Designing a minibinder against the putative monooxygenase YcnE

Our target was YcnE, a putative monooxygenase. Its binding site had two parts: a helical surface mixing hydrophobic and charged side chains, and a neighbouring strand with backbone available for pairing.

Target sequence: MVTLIARLPIVEGRMDEALAAFKALMPEVAKEEGTVLYSLNVEKGNPNTLVVVEQYRDKESLKFHSSTPYLKEFFEKSASFTSGKTEIVIMEEISGV

Starting minibinder, 91 residues long: SEEAVKALEKELYEMVDQPLNTLGELAAVLIKLFILARDYPQKERAERVIKRMNEKNPKSRVELKGNTLSLFVLRGGKFIEVMSITNKANQ

In silico complex, binder last:
Amino acid sequence: MVTLIARLPIVEGRMDEALAAFKALMPEVAKEEGTVLYSLNVEKGNPNTLVVVEQYRDKESLKFHSSTPYLKEFFEKSASFTSGKTEIVIMEEISGV
Amino acid sequence: SEEAVKALEKELYEMVDQPLNTLGELAAVLIKLFILARDYPQKERAERVIKRMNEKNPKSRVELKGNTLSLFVLRGGKFIEVMSITNKANQ
Repeated sequence: MVTLIARLPIVEGRMDEALAAFKALMPEVAKEEGTVLYSLNVEKGNPNTLVVVEQYRDKESLKFHSSTPYLKEFFEKSASFTSGKTEIVIMEEISGV
Repeated sequence: SEEAVKALEKELYEMVDQPLNTLGELAAVLIKLFILARDYPQKERAERVIKRMNEKNPKSRVELKGNTLSLFVLRGGKFIEVMSITNKANQ
């Protein structure tokens, strides 16, 4: 499986906008057959940093997710509530439970 | 497969030949470029798409350096890095 971690630094005072954007996004992501995990987290010690932990069955499932209009809409909204670079790390899962 | 690579490459050229005016549009291109460059892997094909994108879209810049694909946008007369995608398998 493909594992993806996305780190989004959020503008202080705009966390509610960020969470609303994820609330609109996540029900659509949940319908994706190839998306195994989509977990929204706040980084401990960094209350303005959101972390999404994602797993996809394969590269084609990641490509499908990346092509959706609701993900495009999310990134468009993110310009207003992110305070810096969105950092994405992609990896191959070795083992999971 | 070569057919899947050609289809992704064709899709990317169609996308970058249109005006890319929003972060949503730019992010979609960046993710697909990562898949082409690193997952297939077709680095040379991806570099050609990047060159075309940067020529057609003067308010953005994409760079592939080592394991990192970076997206910059022009803000206030400066290119600011707004997104990066890294493959950690090579660190």

The binder laid its second helix across the target's Leu62, Lys63, Ser66 and Phe75, while its third strand paired with the target's backbone at Thr86, Ile88 and Ile90. Each variant was made from the running best and compared with it. Every structure and binding outcome here was computed, and none was measured.

1. With Phe34Ala, the binder was predicted to bind far more strongly than the starting design, and it became the running best. This second-helix phenylalanine had rested against the target's Ile90, which alanine only grazed. Meanwhile, binder Arg38 gained a salt bridge to target Glu92. The ring had probably been too bulky to let the two surfaces settle together.

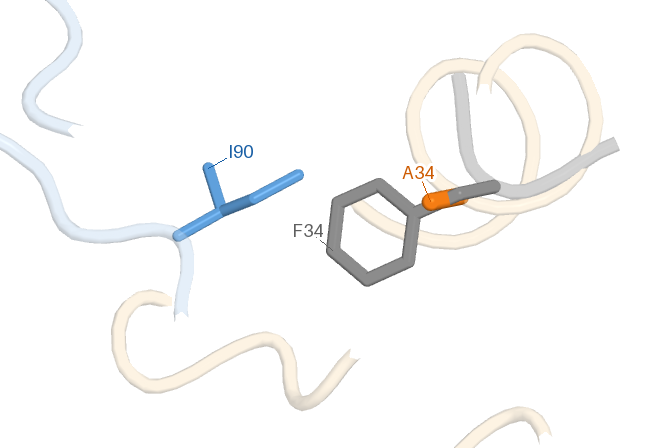
Phe34Ala beside target Ile90, with the old side chain in gray, the new one in orange and the target residue in blue. Throughout, dashed lines are the polar contacts of just the one model drawn; some don't hold up in repeat predictions, and the text doesn't count them.

2. The Gly24Asn form performed far worse than the running best in the prediction. Glycine, early in the second helix, had lain just within reach of target Lys72, Phe75 and Glu76. Asparagine leaned on Lys72, but binder Thr22 no longer nestled against Glu76, suggesting that a side chain here pushed the surfaces apart.

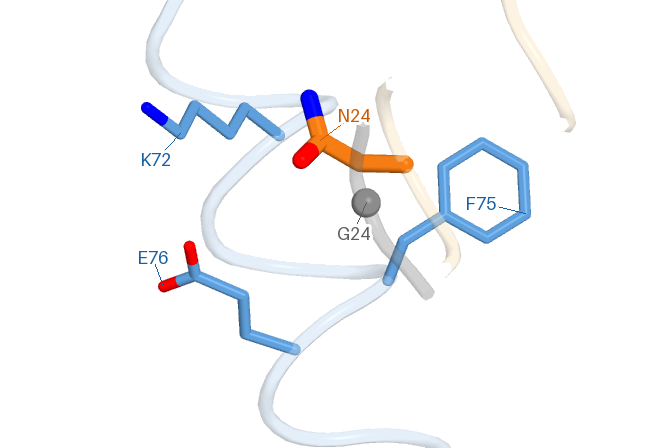
Gly24Asn with target Lys72, Phe75 and Glu76.

3. Following Thr86Trp in the binder's third strand, predicted binding was weaker. The backbone hydrogen bonds to target Ile88 and Ile90 survived, and tryptophan added contact with target Val89. These contacts did not explain the loss.

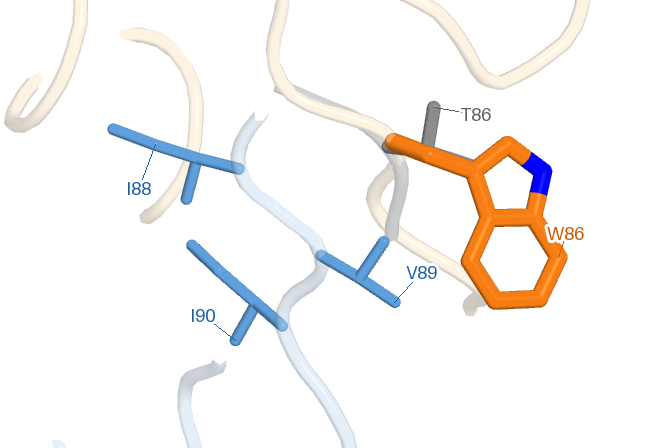
Thr86Trp with target Ile88, Val89 and Ile90.

4. The Ala27Leu variant seemed, as modelled, to bind less strongly than the running best. Alanine in the second helix had sat against target Phe75, and leucine reached target Leu71 as well. Farther along, binder Arg38 came close to the similarly charged target Lys59. The larger side chain may have shifted how the helix was seated.

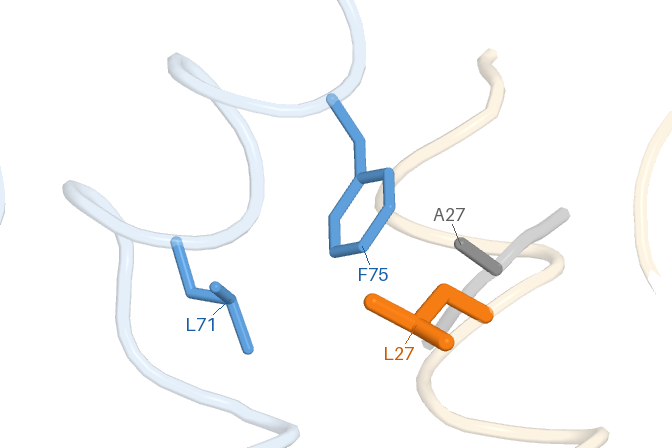
Ala27Leu with target Leu71 and Phe75.

5. Against the target, the Arg38Phe form was computed to perform on a par with the running best. Arginine, late in the second helix, had touched target Val2 and formed a salt bridge with target Glu92. Phenylalanine found no lasting partner, although binder Asp39 and Tyr40 settled against target Lys59. The salt bridge appeared dispensable.

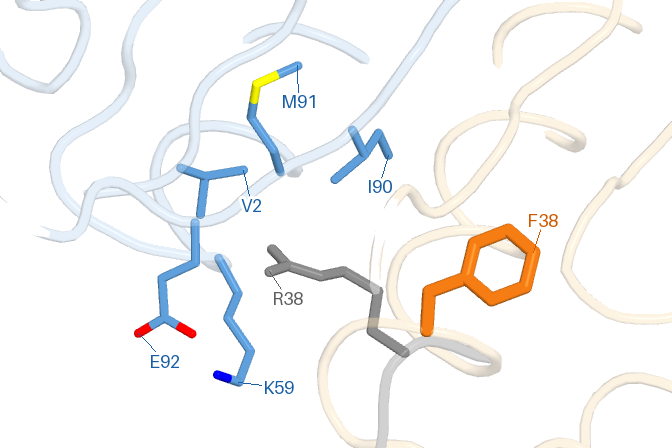
Arg38Phe with target Val2, Lys59, Ile90, Met91 and Glu92.

6. After Ala34Glu, the binder was expected to bind far more weakly. Glutamate pressed against target Ile90, which alanine had hardly reached, and binder Arg38 lost its salt bridge. Restoring bulk, now with a charge beside a hydrophobic residue, plausibly brought back the crowding suspected with phenylalanine.

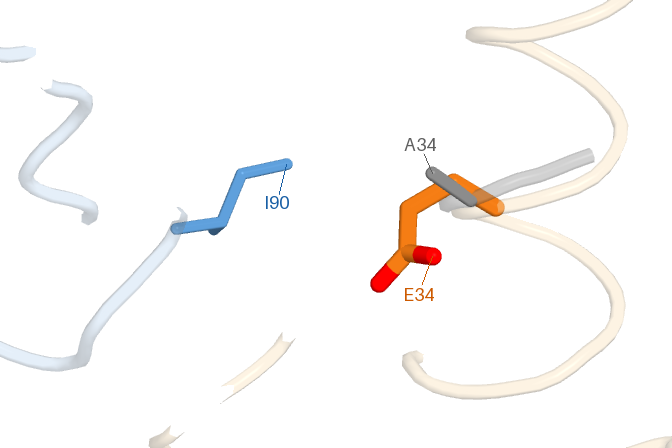
Ala34Glu with target Ile90.

7. The Arg38Met variant was predicted to bind about as strongly as the running best. Methionine gave up arginine's contacts with target Val2 and Glu92 and merely brushed Ile90. Binder Lys88 lost its backbone bond to target Ile90, while binder Tyr40 gained a hydrogen bond to target Glu60, so gains and losses may have cancelled.

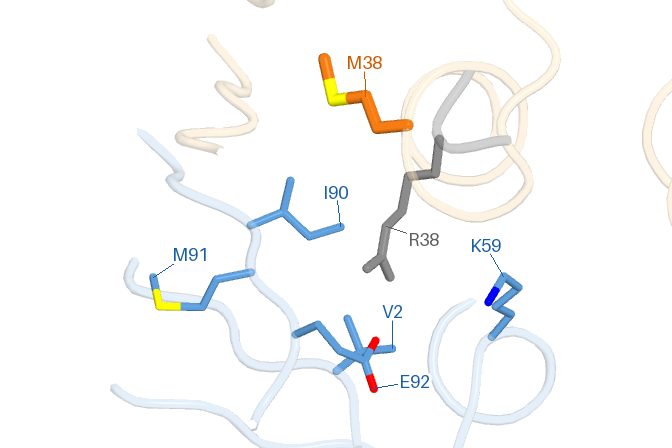
Arg38Met with target Val2, Lys59, Ile90, Met91 and Glu92.

8. The form combining Lys32Asp and Arg38Phe came out level with the running best in the calculation. In the middle of the second helix, aspartate traded lysine's hydrogen bond to target Ser67 for one to Ser66 and added a salt bridge with target Lys63. Binder Phe38 again lacked a steady partner. Water may have offset the new charge pair, as it often does at protein surfaces.

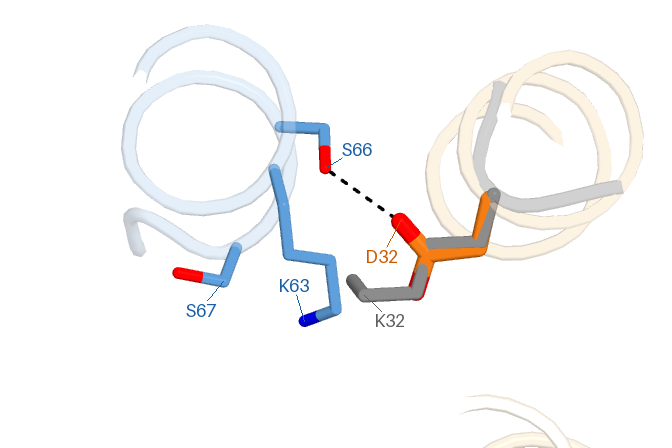
Lys32Asp with target Lys63, Ser66 and Ser67.

9. Following Ser84Trp and Lys88Leu, modelled binding was far weaker. Tryptophan kept the third strand's backbone bonds at position 84 and reached target Glu87. In the loop beyond, leucine stayed against target Val89 but lost lysine's contact with Met91 and its backbone bond to Ile90. The end of the pairing may have loosened, though neither mutation could be blamed alone.

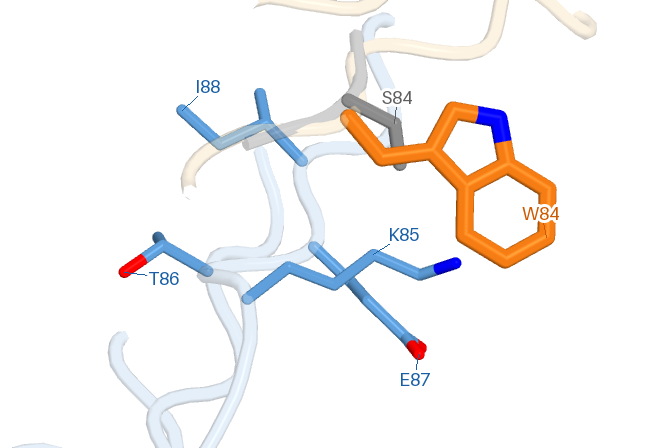
Ser84Trp with target Lys85, Thr86, Glu87 and Ile88.

10. The variant with Ile31Ser and Ser84Val was expected to bind less strongly than the running best. Isoleucine in the second helix had fitted against target Leu62 and Ser66, whereas serine only skimmed Ser66. Valine preserved the strand contacts at position 84. Lost hydrophobic packing was a reasonable explanation, but the mutations were not tested separately.

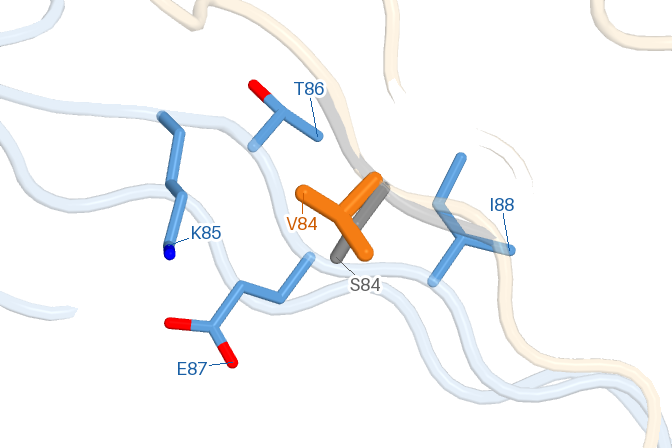
Ser84Val with target Lys85, Thr86, Glu87 and Ile88.

11. The form carrying Gly24Asn and Ser84Ala was predicted to perform far worse than the running best. Asparagine met target Lys72 and Phe75, and binder Thr22 again lost its packing against target Glu76. Alanine kept the strand's backbone bonds but let go of target Lys85. Given variant 2, the asparagine could have been enough to cause the drop.

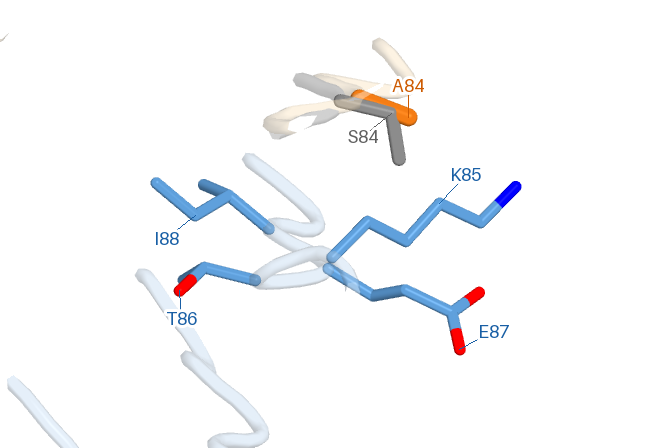
Ser84Ala with target Lys85, Thr86, Glu87 and Ile88.

12. After Arg38Pro, computed binding was about as strong as before. Proline dropped the contacts with target Val2 and Glu92 and scarcely reached Lys59, while binder Lys32 gained a hydrogen bond to target Ser66. Proline usually disrupts helices, but was perhaps tolerated because it lay near the end of this one.

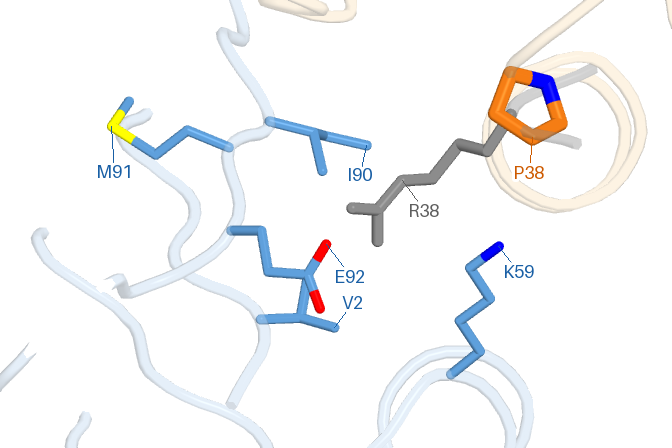
Arg38Pro with target Val2, Lys59, Ile90, Met91 and Glu92.

13. The Gly24Arg variant seemed, in the prediction, to bind far less strongly than the running best. Its placement on the target was too uncertain for contacts to be read. Still, the result agreed with the idea that the space beside target Lys72, Phe75 and Glu76 left little room for a side chain.

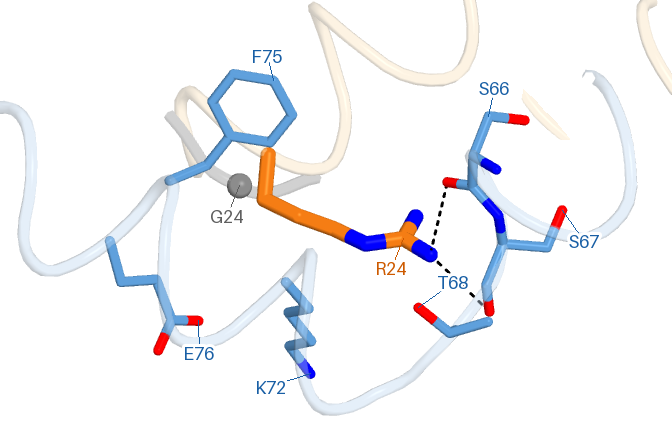
Gly24Arg with target Ser66, Ser67, Thr68, Lys72, Phe75 and Glu76.

14. The form with Ala28Ile and Arg38Phe was computed to perform better than the running best, and both mutations were carried forward. Alanine in the second helix had only grazed target Ser66. Isoleucine reached target Lys72, and binder Glu25 and Lys32 settled against target Lys72 and Ser66, respectively. Binder Phe38 had no stable contact and had been neutral alone, so the gain probably came from isoleucine filling spare room.

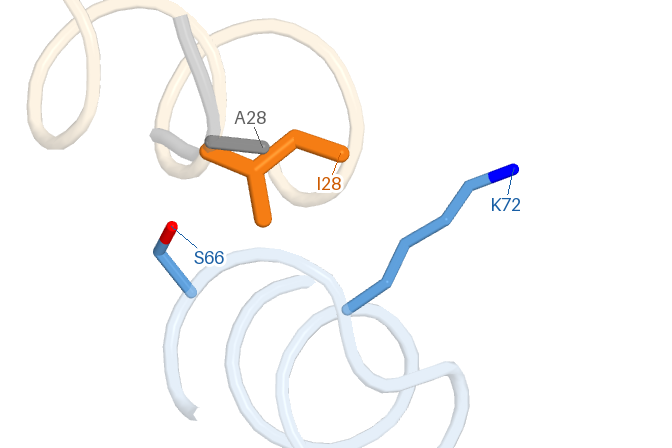
Ala28Ile with target Ser66 and Lys72.

15. Following Ser84Phe, the binder was predicted to bind about as strongly as before. The ring added contact with target Glu87, and the backbone bonds to target Thr86 and Ile88 held, but binder Lys88 lost its bond to target Ile90. Position 84 seemed to contribute mainly through its backbone.

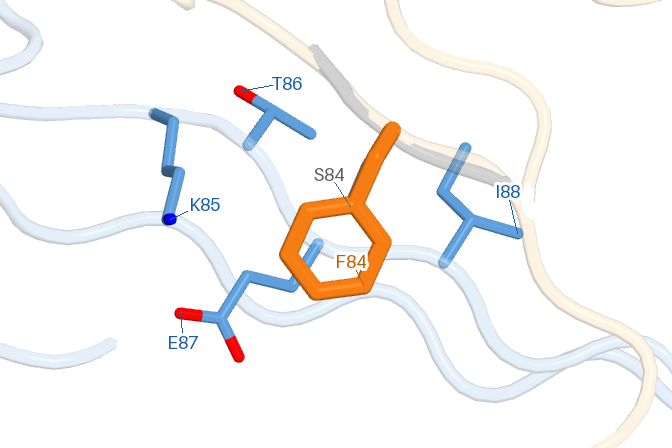
Ser84Phe with target Lys85, Thr86, Glu87 and Ile88.

16. The Glu25Asp variant appeared to match the running best in modelled affinity. Glutamate, early in the second helix, had lain against target Lys72. The shorter aspartate formed a salt bridge with that lysine but also sat near the negative target Glu76, so attraction and repulsion may have balanced.

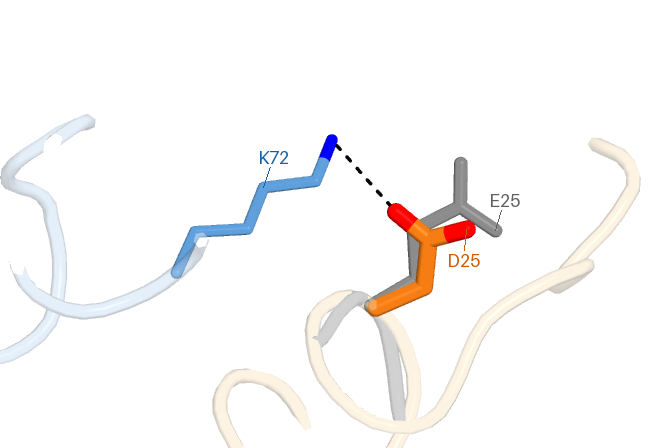
Glu25Asp with target Lys72.

17. Against the target, the form with Tyr40Phe and Asn87Trp was expected to perform worse than the running best. At the end of the second helix, phenylalanine kept contact with target Lys59 but, lacking the hydroxyl, lost the hydrogen bond to Glu60. In the third strand, tryptophan pressed on target Ile90, which asparagine had hardly touched. Binder Leu8 also came away from target Lys63. The missing bond, the added bulk or both could have been responsible.

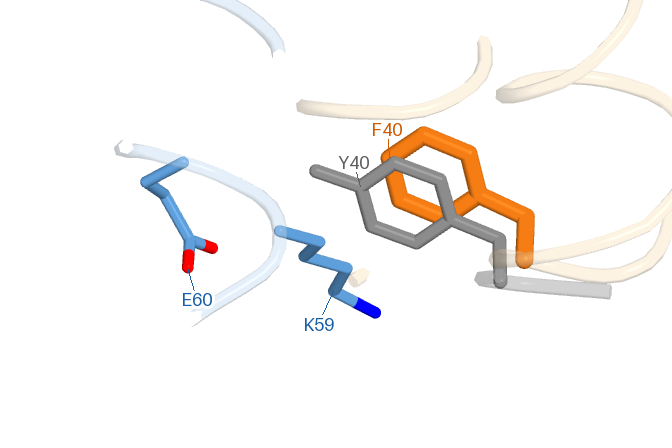
Tyr40Phe with target Lys59 and Glu60.

18. Following Asp39Leu and Lys88Leu, predicted binding was stronger, and both mutations were kept. In the second helix, Leu39 retained aspartate's contact with target Lys59 and added Val2. In the loop, Leu88 kept lysine's contact with target Val89 and added Met91, and unlike in variant 9, its backbone bond to Ile90 held. Both leucines found hydrophobic partners, a likely source of the gain, although their shares could not be separated.

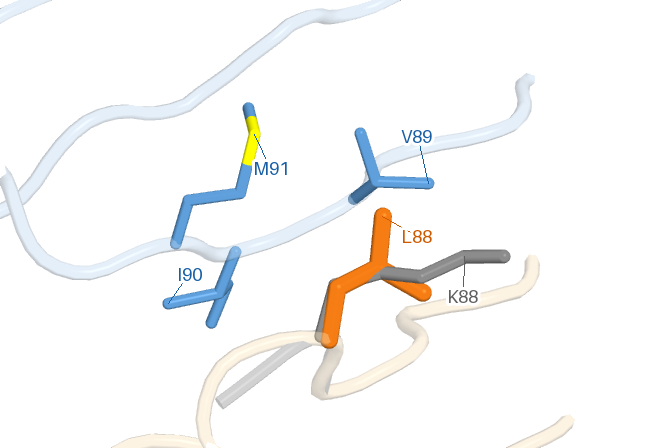
Lys88Leu with target Val89, Ile90 and Met91.

Variant 18 was the overall best. It carried Ala28Ile, Phe34Ala, Arg38Phe, Asp39Leu and Lys88Leu, had a confidently modelled interface, and was predicted to bind far more strongly than the starting design.

Final sequence: SEEAVKALEKELYEMVDQPLNTLGELAIVLIKLAILAFLYPQKERAERVIKRMNEKNPKSRVELKGNTLSLFVLRGGKFIEVMSITNLANQ

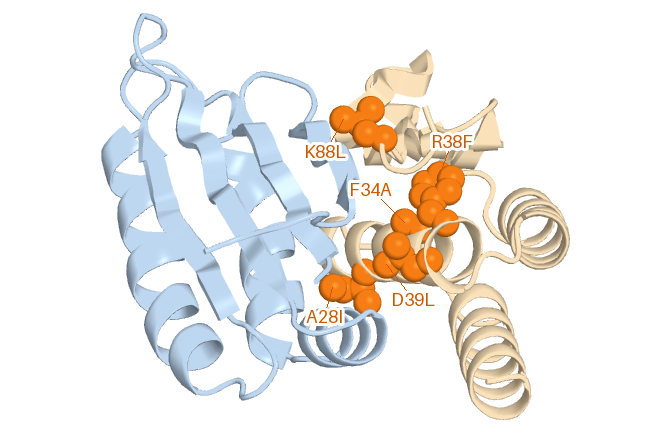
The final complex, with the target in pale blue, the binder in pale orange and the side chains that differ from the start as orange spheres.

So what did this target want from a binder? The predictions favored a closely fitted helix beside a paired strand. Along the binder's helix, hydrophobic Leu23, Ala27, Ile28, Ile31 and Ile35 covered the target's helical surface from Leu62 to Ala79. Size had to suit each position: glycine at 24, alanine at 27 and 34, and the larger isoleucine at 28 and probably 31. Around that core, binder Glu11, Thr22 and Lys32 made polar contacts with target Lys63, Glu76 and Ser67, respectively.

Binder positions 82, 84, 86 and 88 held the target's strand through backbone hydrogen bonds, and leucines at 39 and 88, introduced together, were favored beside target Val2, Val89 and Met91. Binder position 38 accepted very different side chains, and new salt bridges from 25 or 32 brought no evident gain. The predictions argued against side chains at 24, extra bulk at 27, and bulk or charge at 34. They also gave no reason to load the binder's strand with large aromatics, since every variant with a tryptophan there fell behind.